A tryptophan sits on a helical face of this bacterial starvation-inducible DNA-binding protein, a surface it shares with a cluster of methionines and a run of acidic side chains. The binder is a nanobody, numbered sequentially rather than by an antibody scheme.

Target: MLDNTNRLCVDAIARALADTHMLYMKAHNFHWNVEGPQFQALHAMFEEQYTDLAEASDELAERIRALGAYAPGTSAEFAKLATVRETEGRLSATEMLSETVKDYETVAETLRAGIAQADDAGDDVTAGMLTDRLEWHDKAAWMMRAMLA

Starting nanobody: QVQLQESGGGLVQAGGSLRLSCAASGRTFSTRAMGWFRQAPGKEREFVAAVRRISGITYYADSVKGRFTISRDNAKNTVFLQMNSLKPEDTAVYYCAGIKFAVMLSLPLAWDYWGKGTQVTVSS

Backbone model:
């Protein structure tokens, strides 16, 4: 049975999952399409990132299941829940990096909101999972900012 | 929180093979990947190979693709580097490393835990 406290945690995880899936799709797109003198490094980096995002999506969805709820799993569901926006147009390598940094900052806000909800609920497992994702996104954003400097 | 211990280094003739081991202890579940870097005298530490803990996906530097194979034994928290067709330019100190969040595997700065290193010397 899903009580109100669990429902609010499930909603928070679902938003993180939707953003994580959106980022997965975008990193995949950038992996395919990046060009320029940094091609080899960026091609590898985006692959490493979408691989981690795929693993994270699985963990988030399975936590929703463990809380007794059905995980969102369609493109339409993710589009409704996500705060990360789809890429528009064709981007240069620098634009791909800049957009990814902004997206990771956007997801960090989704994650902070989810952590606060999980803390309020006393759901230490959910809070820990979302905190680990926040650390990942902060680390990735920092490293990509260094590449843009 | 994670301690890494390399073994298996030594002297080998060009064309030969060597297998490095890295035993991990502590909070090993917190690492998303383990891997190997190497550093030759006067050069920067460079990425060699990595393997993800959950998916098992592997990554290799171009200079070692086809010659080196990274693998792991999940039960023993041990990562291996099988090095075949060794060349004198493979001579280096090899470091085992662990990364909590695998965001950019080729950069040493991204890696959180490091072993003390083991010397590999390839004679011509």
């Amino acid at each position: 049975m899903l009580d109100n406290t669990n429902r609010l945690c499930v909603d928070a995880i679902a938003r993180a999952l939707a953003d994580t899936h959106m980022l997965y799709m975008k990193a995949h797109n950038f992996h395919w399409n990046v060009e320029g003198p940094q091609f080899q490094a960026l091609h590898a980096m985006f692959e490493e990132q979408y691989t981690d995002l795929a693993e994270a999506s699985d963990e988030l969805a399975e936590r929703i299941r463990a809380l007794g709820a059905y995980a969102p799993g369609t493109s339409a569901e993710f589009a409704k829940l996500a705060t990360v926006r789809e890429t528009e147009g064709r981007l240069s390598a620098t634009e791909m990096l800049s957009e990814t940094v902004k997206d990771y900052e956007t997801v960090a806000e989704t994650l902070r909101a989810g952590i606060a909800q999980a803390d309020d609920a006393g759901d230490d497992v959910t809070a820990g999972m979302l905190t680990d994702r926040l650390e990942w996104h902060d680390k990735a954003a920092w490293m990509m900012r260094a590449m843009l400097a | 929180q994670v301690q890494l211990q390399e073994s298996g280094g030594g002297l080998v003739q060009a064309g030969g093979s060597l297998r490095l081991s890295c035993a991990a202890s502590g909070r090993t579940f917190s690492t998303r990947a383990m891997g190997w870097f190497r550093q030759a005298p006067g050069k920067e530490r460079e990425f060699v190979a990595a393997v993800r803990r959950i998916s098992g996906i592997t990554y290799y530097a171009d200079s070692v693709k086809g010659r080196f194979t990274i693998s792991r034994d999940n039960a023993k928290n041990t990562v291996f580097l099988q090095m075949n067709s060794l060349k004198p330019e493979d001579t280096a100190v090899y470091y085992c490393a662990g990364i909590k969040f695998a965001v950019m595997l080729s950069l040493p700065l991204a890696w959180d835990y490091w072993g003390k290193g083991t010397q590999v010397t390839v004679s011509s």

All structures and outcomes here come from computational assessment of the interface, not from experiment. Each step modifies the current lead, initially the starting nanobody, so every substitution is in the binder.

## Step 1: R52→M

R52 in CDR2 forms salt bridges with target D52 and E55, hydrogen-bonds to the E48 backbone and leans on T51. Methionine makes a far poorer predicted binder, with no reliable placement on the target. It is long and flexible but neutral, so the charge and hydrogen bonding are probably what is missed.

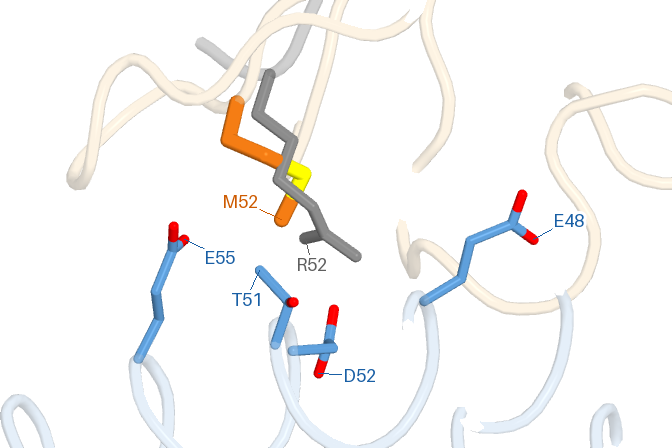
R52→M, with the old side chain in gray, the new one in orange, and target E48, T51, D52 and E55 in blue. Dashes in these pictures mark polar contacts in a single prediction; a bond that most other predictions lack is treated as absent in the text.

## Step 2: F101→V

F101 in CDR3 lies against target D132, E135 and W136. Valine is predicted to strengthen binding, and this variant becomes the current lead. V101 keeps the contact with target W136 and touches K139, suggesting that a compact side chain fits this spot more comfortably than a ring.

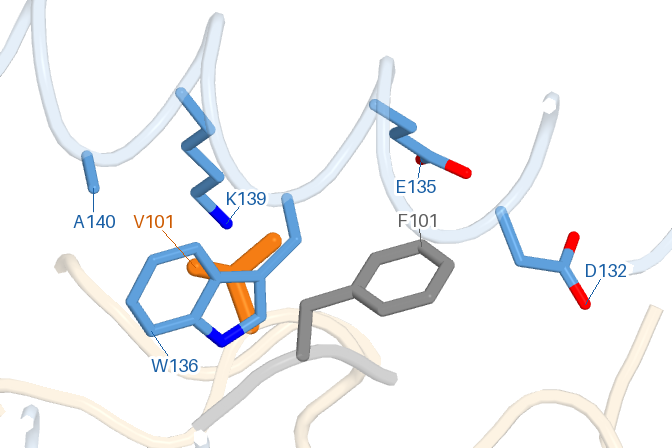
F101→V beside target D132, E135, W136 and K139.

## Step 3: R32→I

R32 in CDR1 pairs with target D52, E55 and E59 and hydrogen-bonds to the D52 backbone, though it also sits near the like-charged R133. With isoleucine, the modelled interaction gets much weaker. No dependable pose emerges, so any relief from repulsion seems outweighed by putting a hydrophobe among carboxylates.

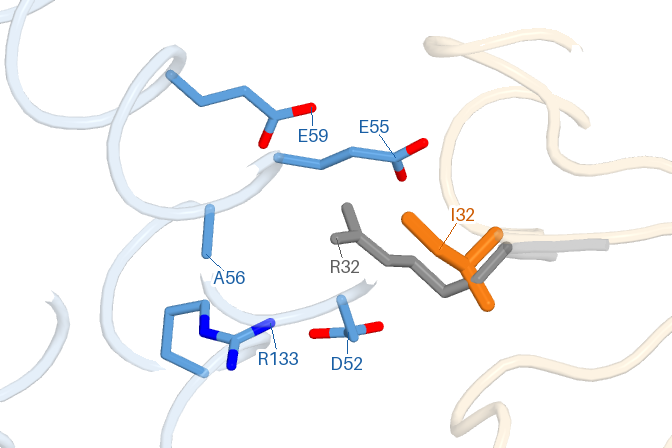
R32→I with target D52, E55, E59 and R133.

## Step 4: R52→Y

Tyrosine replaces the CDR2 arginine that engages target E48, T51, D52 and E55. The variant underperforms badly in silico, and its position on the target is uncertain. A hydroxyl can donate a hydrogen bond, but apparently cannot stand in for the salt bridges.

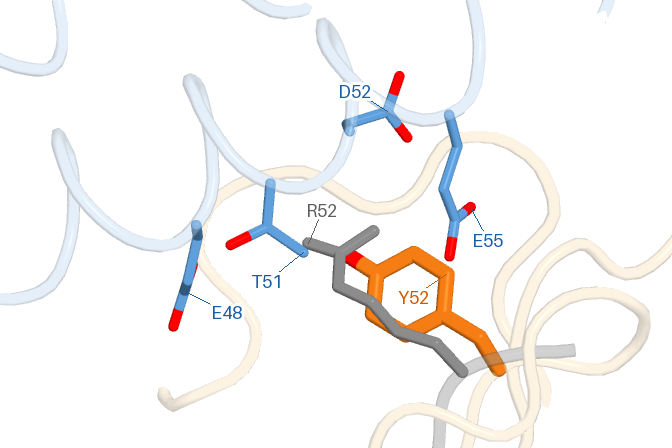
R52→Y near target E48, T51, D52 and E55.

## Step 5: R52→L

The same arginine, paired with target D52 and E55, now becomes leucine. This is predicted to weaken binding greatly, again without a settled pose. Methionine, tyrosine and leucine differ in shape but are all neutral, which points to a need for positive charge here.

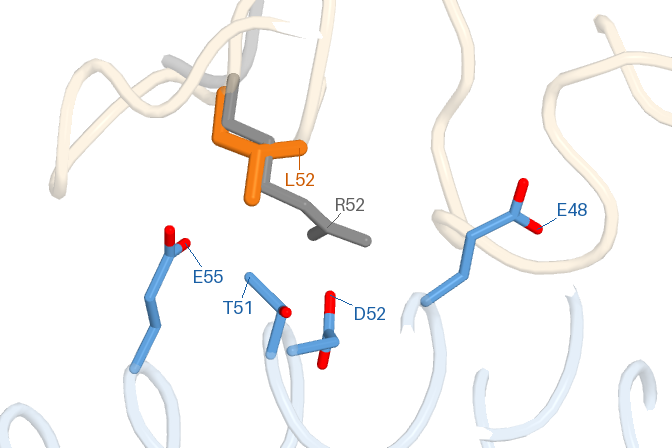
R52→L alongside target E48, T51, D52 and E55.

## Step 6: V103→R + D112→S

In the current lead's CDR3, V103 rests on target Q49 and W136, while D112 only grazes target K139. The double variant is a much poorer predicted binder and cannot be placed with confidence. Arginine may be too bulky at 103, or removing the aspartate may cost an attraction to the lysine, but the two effects cannot be separated.

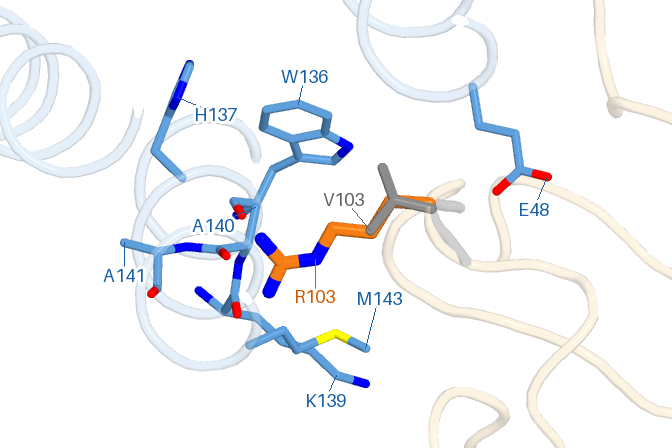
V103→R, with the variant laid onto the earlier design's pose, among target residues including E48, W136, K139 and M143.

## Step 7: M104→T

M104 in CDR3 nestles against target M45, M143 and M147, and its backbone hydrogen-bonds to E48. The modelled interaction gets weaker with threonine. Of those partners T104 retains only M143, although binder V103 picks up target K139. A short, polar side chain probably leaves the methionine cluster underfilled.

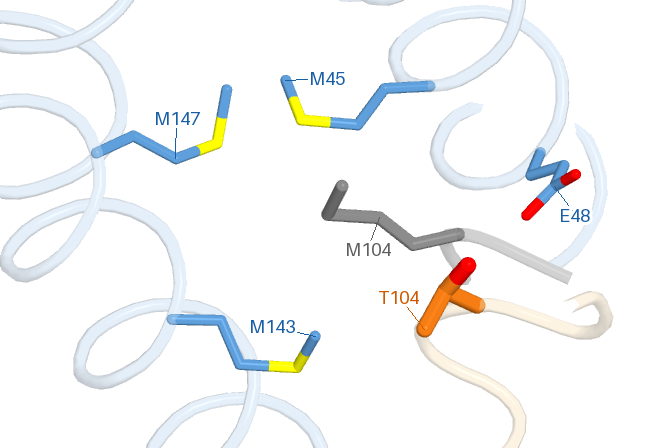
M104→T with target M45, E48, M143 and M147.

## Step 8: I54→V

I54 in CDR2 lies along target E55 and E59. Valine, just one carbon smaller, underperforms in silico. It makes no lasting target contact, and binder R32 trades its salt bridges to D52, E55 and E59 for target D132, while binder I57 and Y59 meet target T51. Isoleucine may therefore help hold the loops in register on the acidic helix.

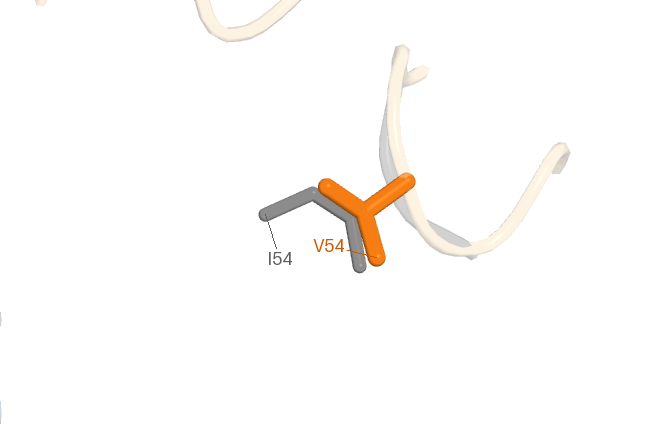
I54→V, with the old binder laid onto the new pose and no target residue close enough to draw.

## Step 9: R32→S + I54→L

This step replaces both R32, which bridges to target D52, E55 and E59, and I54, which touches the same glutamates. The result is a poorer predicted binder. Neither new residue holds a steady contact, and binder R52 and S55 lose backbone hydrogen bonds with target E48 and E55, respectively. Binder I57 gains target T51 and binder V103 gains target K139, but these seem not to offset a looser hold on the acidic helix. Either substitution could be responsible.

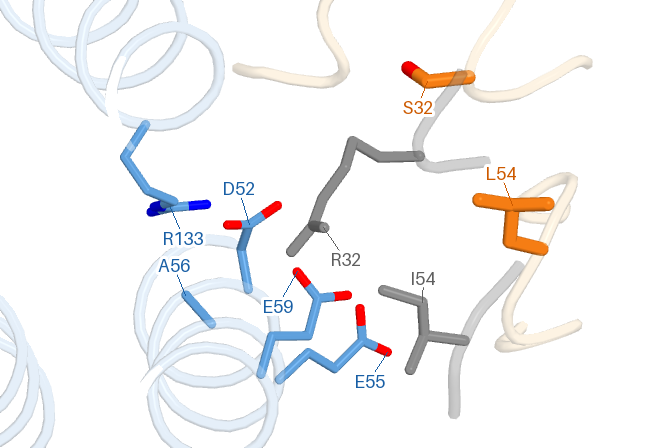
R32→S + I54→L with target D52, E55, E59 and R133.

## Step 10: M104→F

Phenylalanine takes the place of the methionine that contacts target M45, M143 and M147. It outperforms in silico and is carried forward with V101. F104 keeps those partners and the backbone hydrogen bond to target E48, and also reaches M144. Elsewhere, binder R32 settles against target D52, and binder A110 against target M143. The broad ring probably fills the cluster more completely, and aromatic rings generally pair well with methionine sulfur.

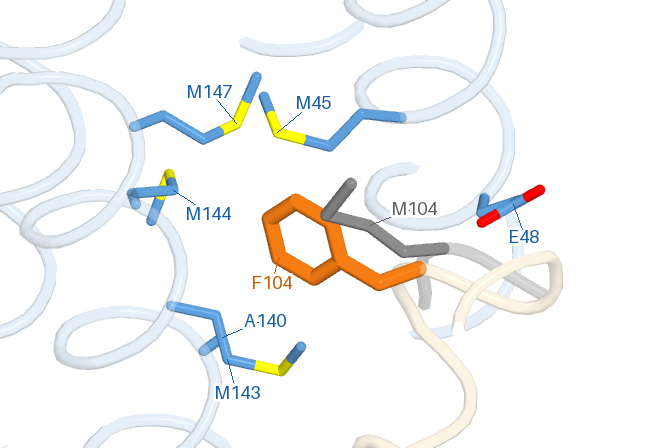
M104→F among target M45, M143, M144 and M147.

## Step 11: K100→R

K100 in CDR3 forms a salt bridge with target E135. Arginine leaves predicted binding essentially unchanged, so the current lead keeps its lysine. R100 makes the same bridge, suggesting that either cation serves, though the packing just gained by binder R32 and A110 disappears.

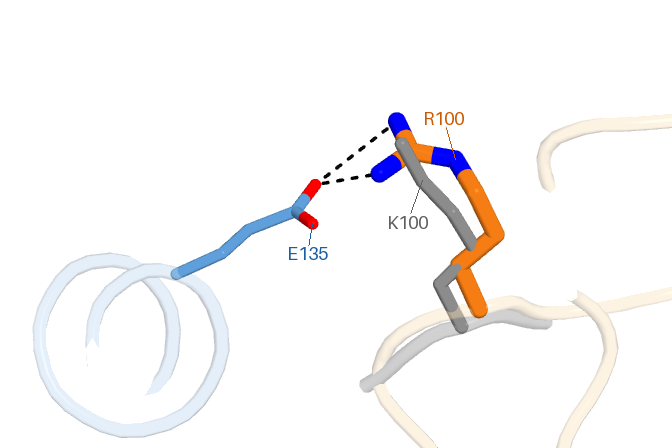
K100→R beside target E135.

## Step 12: S55→L + I57→P

In CDR2, S55 hydrogen-bonds to target E55 through side chain and backbone, and I57 just brushes target T51. Together the substitutions are predicted to weaken binding sharply. L55 touches target E55 without hydrogen bonding, P57 meets target T51 and E55, and binder R32 loses its bridges to target D52 and E55. CDR3 gains contacts with target W136 and K139, hinting at a shifted pose. The missing hydroxyl, proline's backbone constraint or both may be the cause.

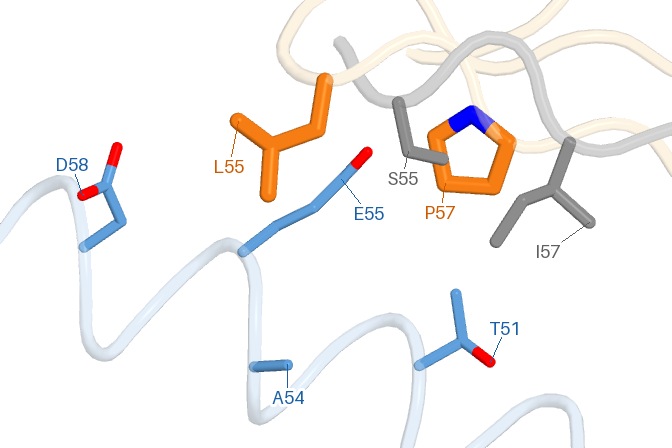
S55→L + I57→P near target T51, A54, E55 and D58.

## Step 13: F104→L

F104 spans target M45, M143, M144 and M147. With leucine, the modelled interaction gets far weaker. L104 keeps target M45, M143 and the backbone bond to E48, but loses M144 and M147, and binder R32 and A110 give up some packing. Taken with the other variants at 104, this suggests that reach matters as well as hydrophobicity.

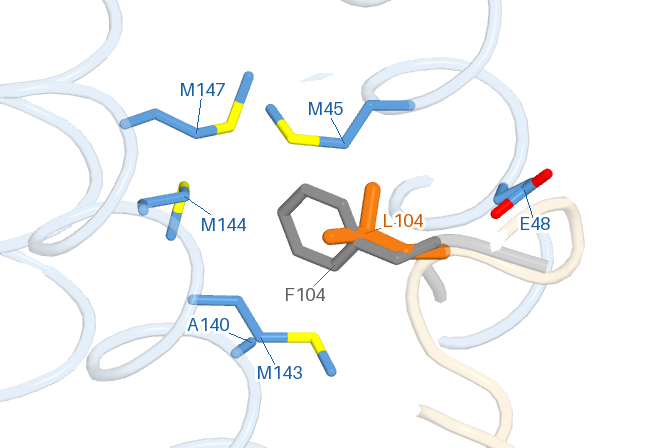
F104→L with target M45, M143, M144 and M147.

## Step 14: Y59→N + D112→W

Y59 in CDR2 rests against target E48, and in the current lead D112 forms a salt bridge with target K139. The variant underperforms by a wide margin in silico, with no trustworthy pose. Position 112 also changes in step 6, which hints that the aspartate matters, but neither step isolates it, and losing the tyrosine ring could count as much.

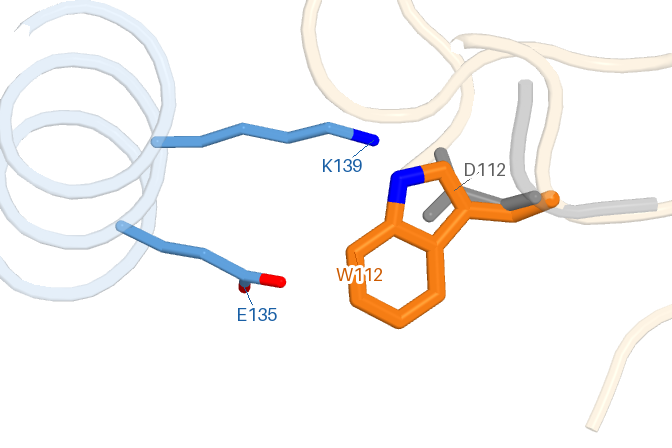
D112→W near target E135 and K139.

## Step 15: K100→R + V103→T

K100 pairs with target E135, while V103 sits against target Q49 and W136. The combination is a better predicted binder and becomes the current lead. R100 keeps the salt bridge and T103 hydrogen-bonds to target E48 and Q49, although binder R32 loses some packing against target D52. Since K100→R alone makes little difference in step 11, the gain probably comes from threonine, which keeps valine's branched shape while offering a hydroxyl to polar neighbours.

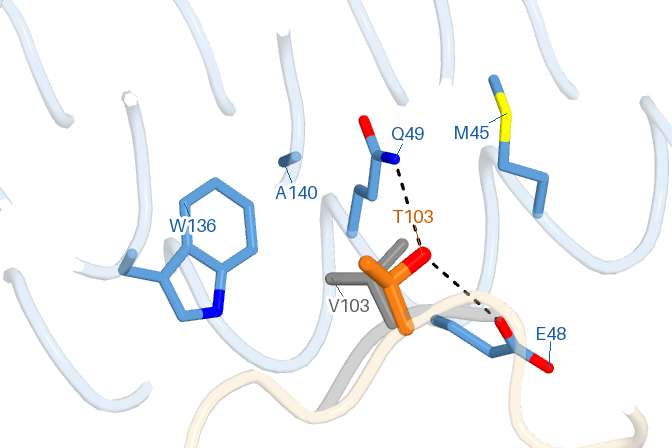
V103→T with target M45, E48, Q49 and W136.

## The resulting design

The best design overall is the one from step 15. It carries K100→R + F101→V + V103→T + M104→F, all in CDR3, and is a far better predicted binder than the start, with a confidently modelled interface.

Final nanobody: QVQLQESGGGLVQAGGSLRLSCAASGRTFSTRAMGWFRQAPGKEREFVAAVRRISGITYYADSVKGRFTISRDNAKNTVFLQMNSLKPEDTAVYYCAGIRVATFLSLPLAWDYWGKGTQVTVSS

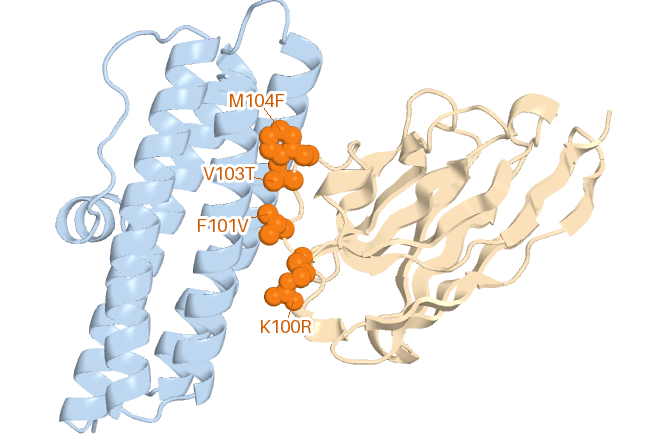
The final complex, with the target in pale blue, the binder in pale orange and side chains that differ from the start as orange spheres.

## What this target wants

Along the acidic helix, the predictions favor arginines at binder positions 32 and 52, facing the patch formed by target D52, E55 and E59. Isoleucine at 54 appears to steady that arrangement, alongside a hydrogen-bonding serine at 55.

In CDR3, they favor phenylalanine at 104 for the target's methionine cluster, a compact valine at 101 against target W136, and a small, polar threonine at 103 for target E48 and Q49. Lysine or arginine at 100 complements target E135, and the retained aspartate at 112 pairs with target K139.

The predictions argue against neutral replacements for either R32 or R52, trimming I54, and shorter side chains at 104. The paired substitutions at 55 and 57, at 103 and 112, and at 59 and 112 are also strongly disfavored, though only as combinations.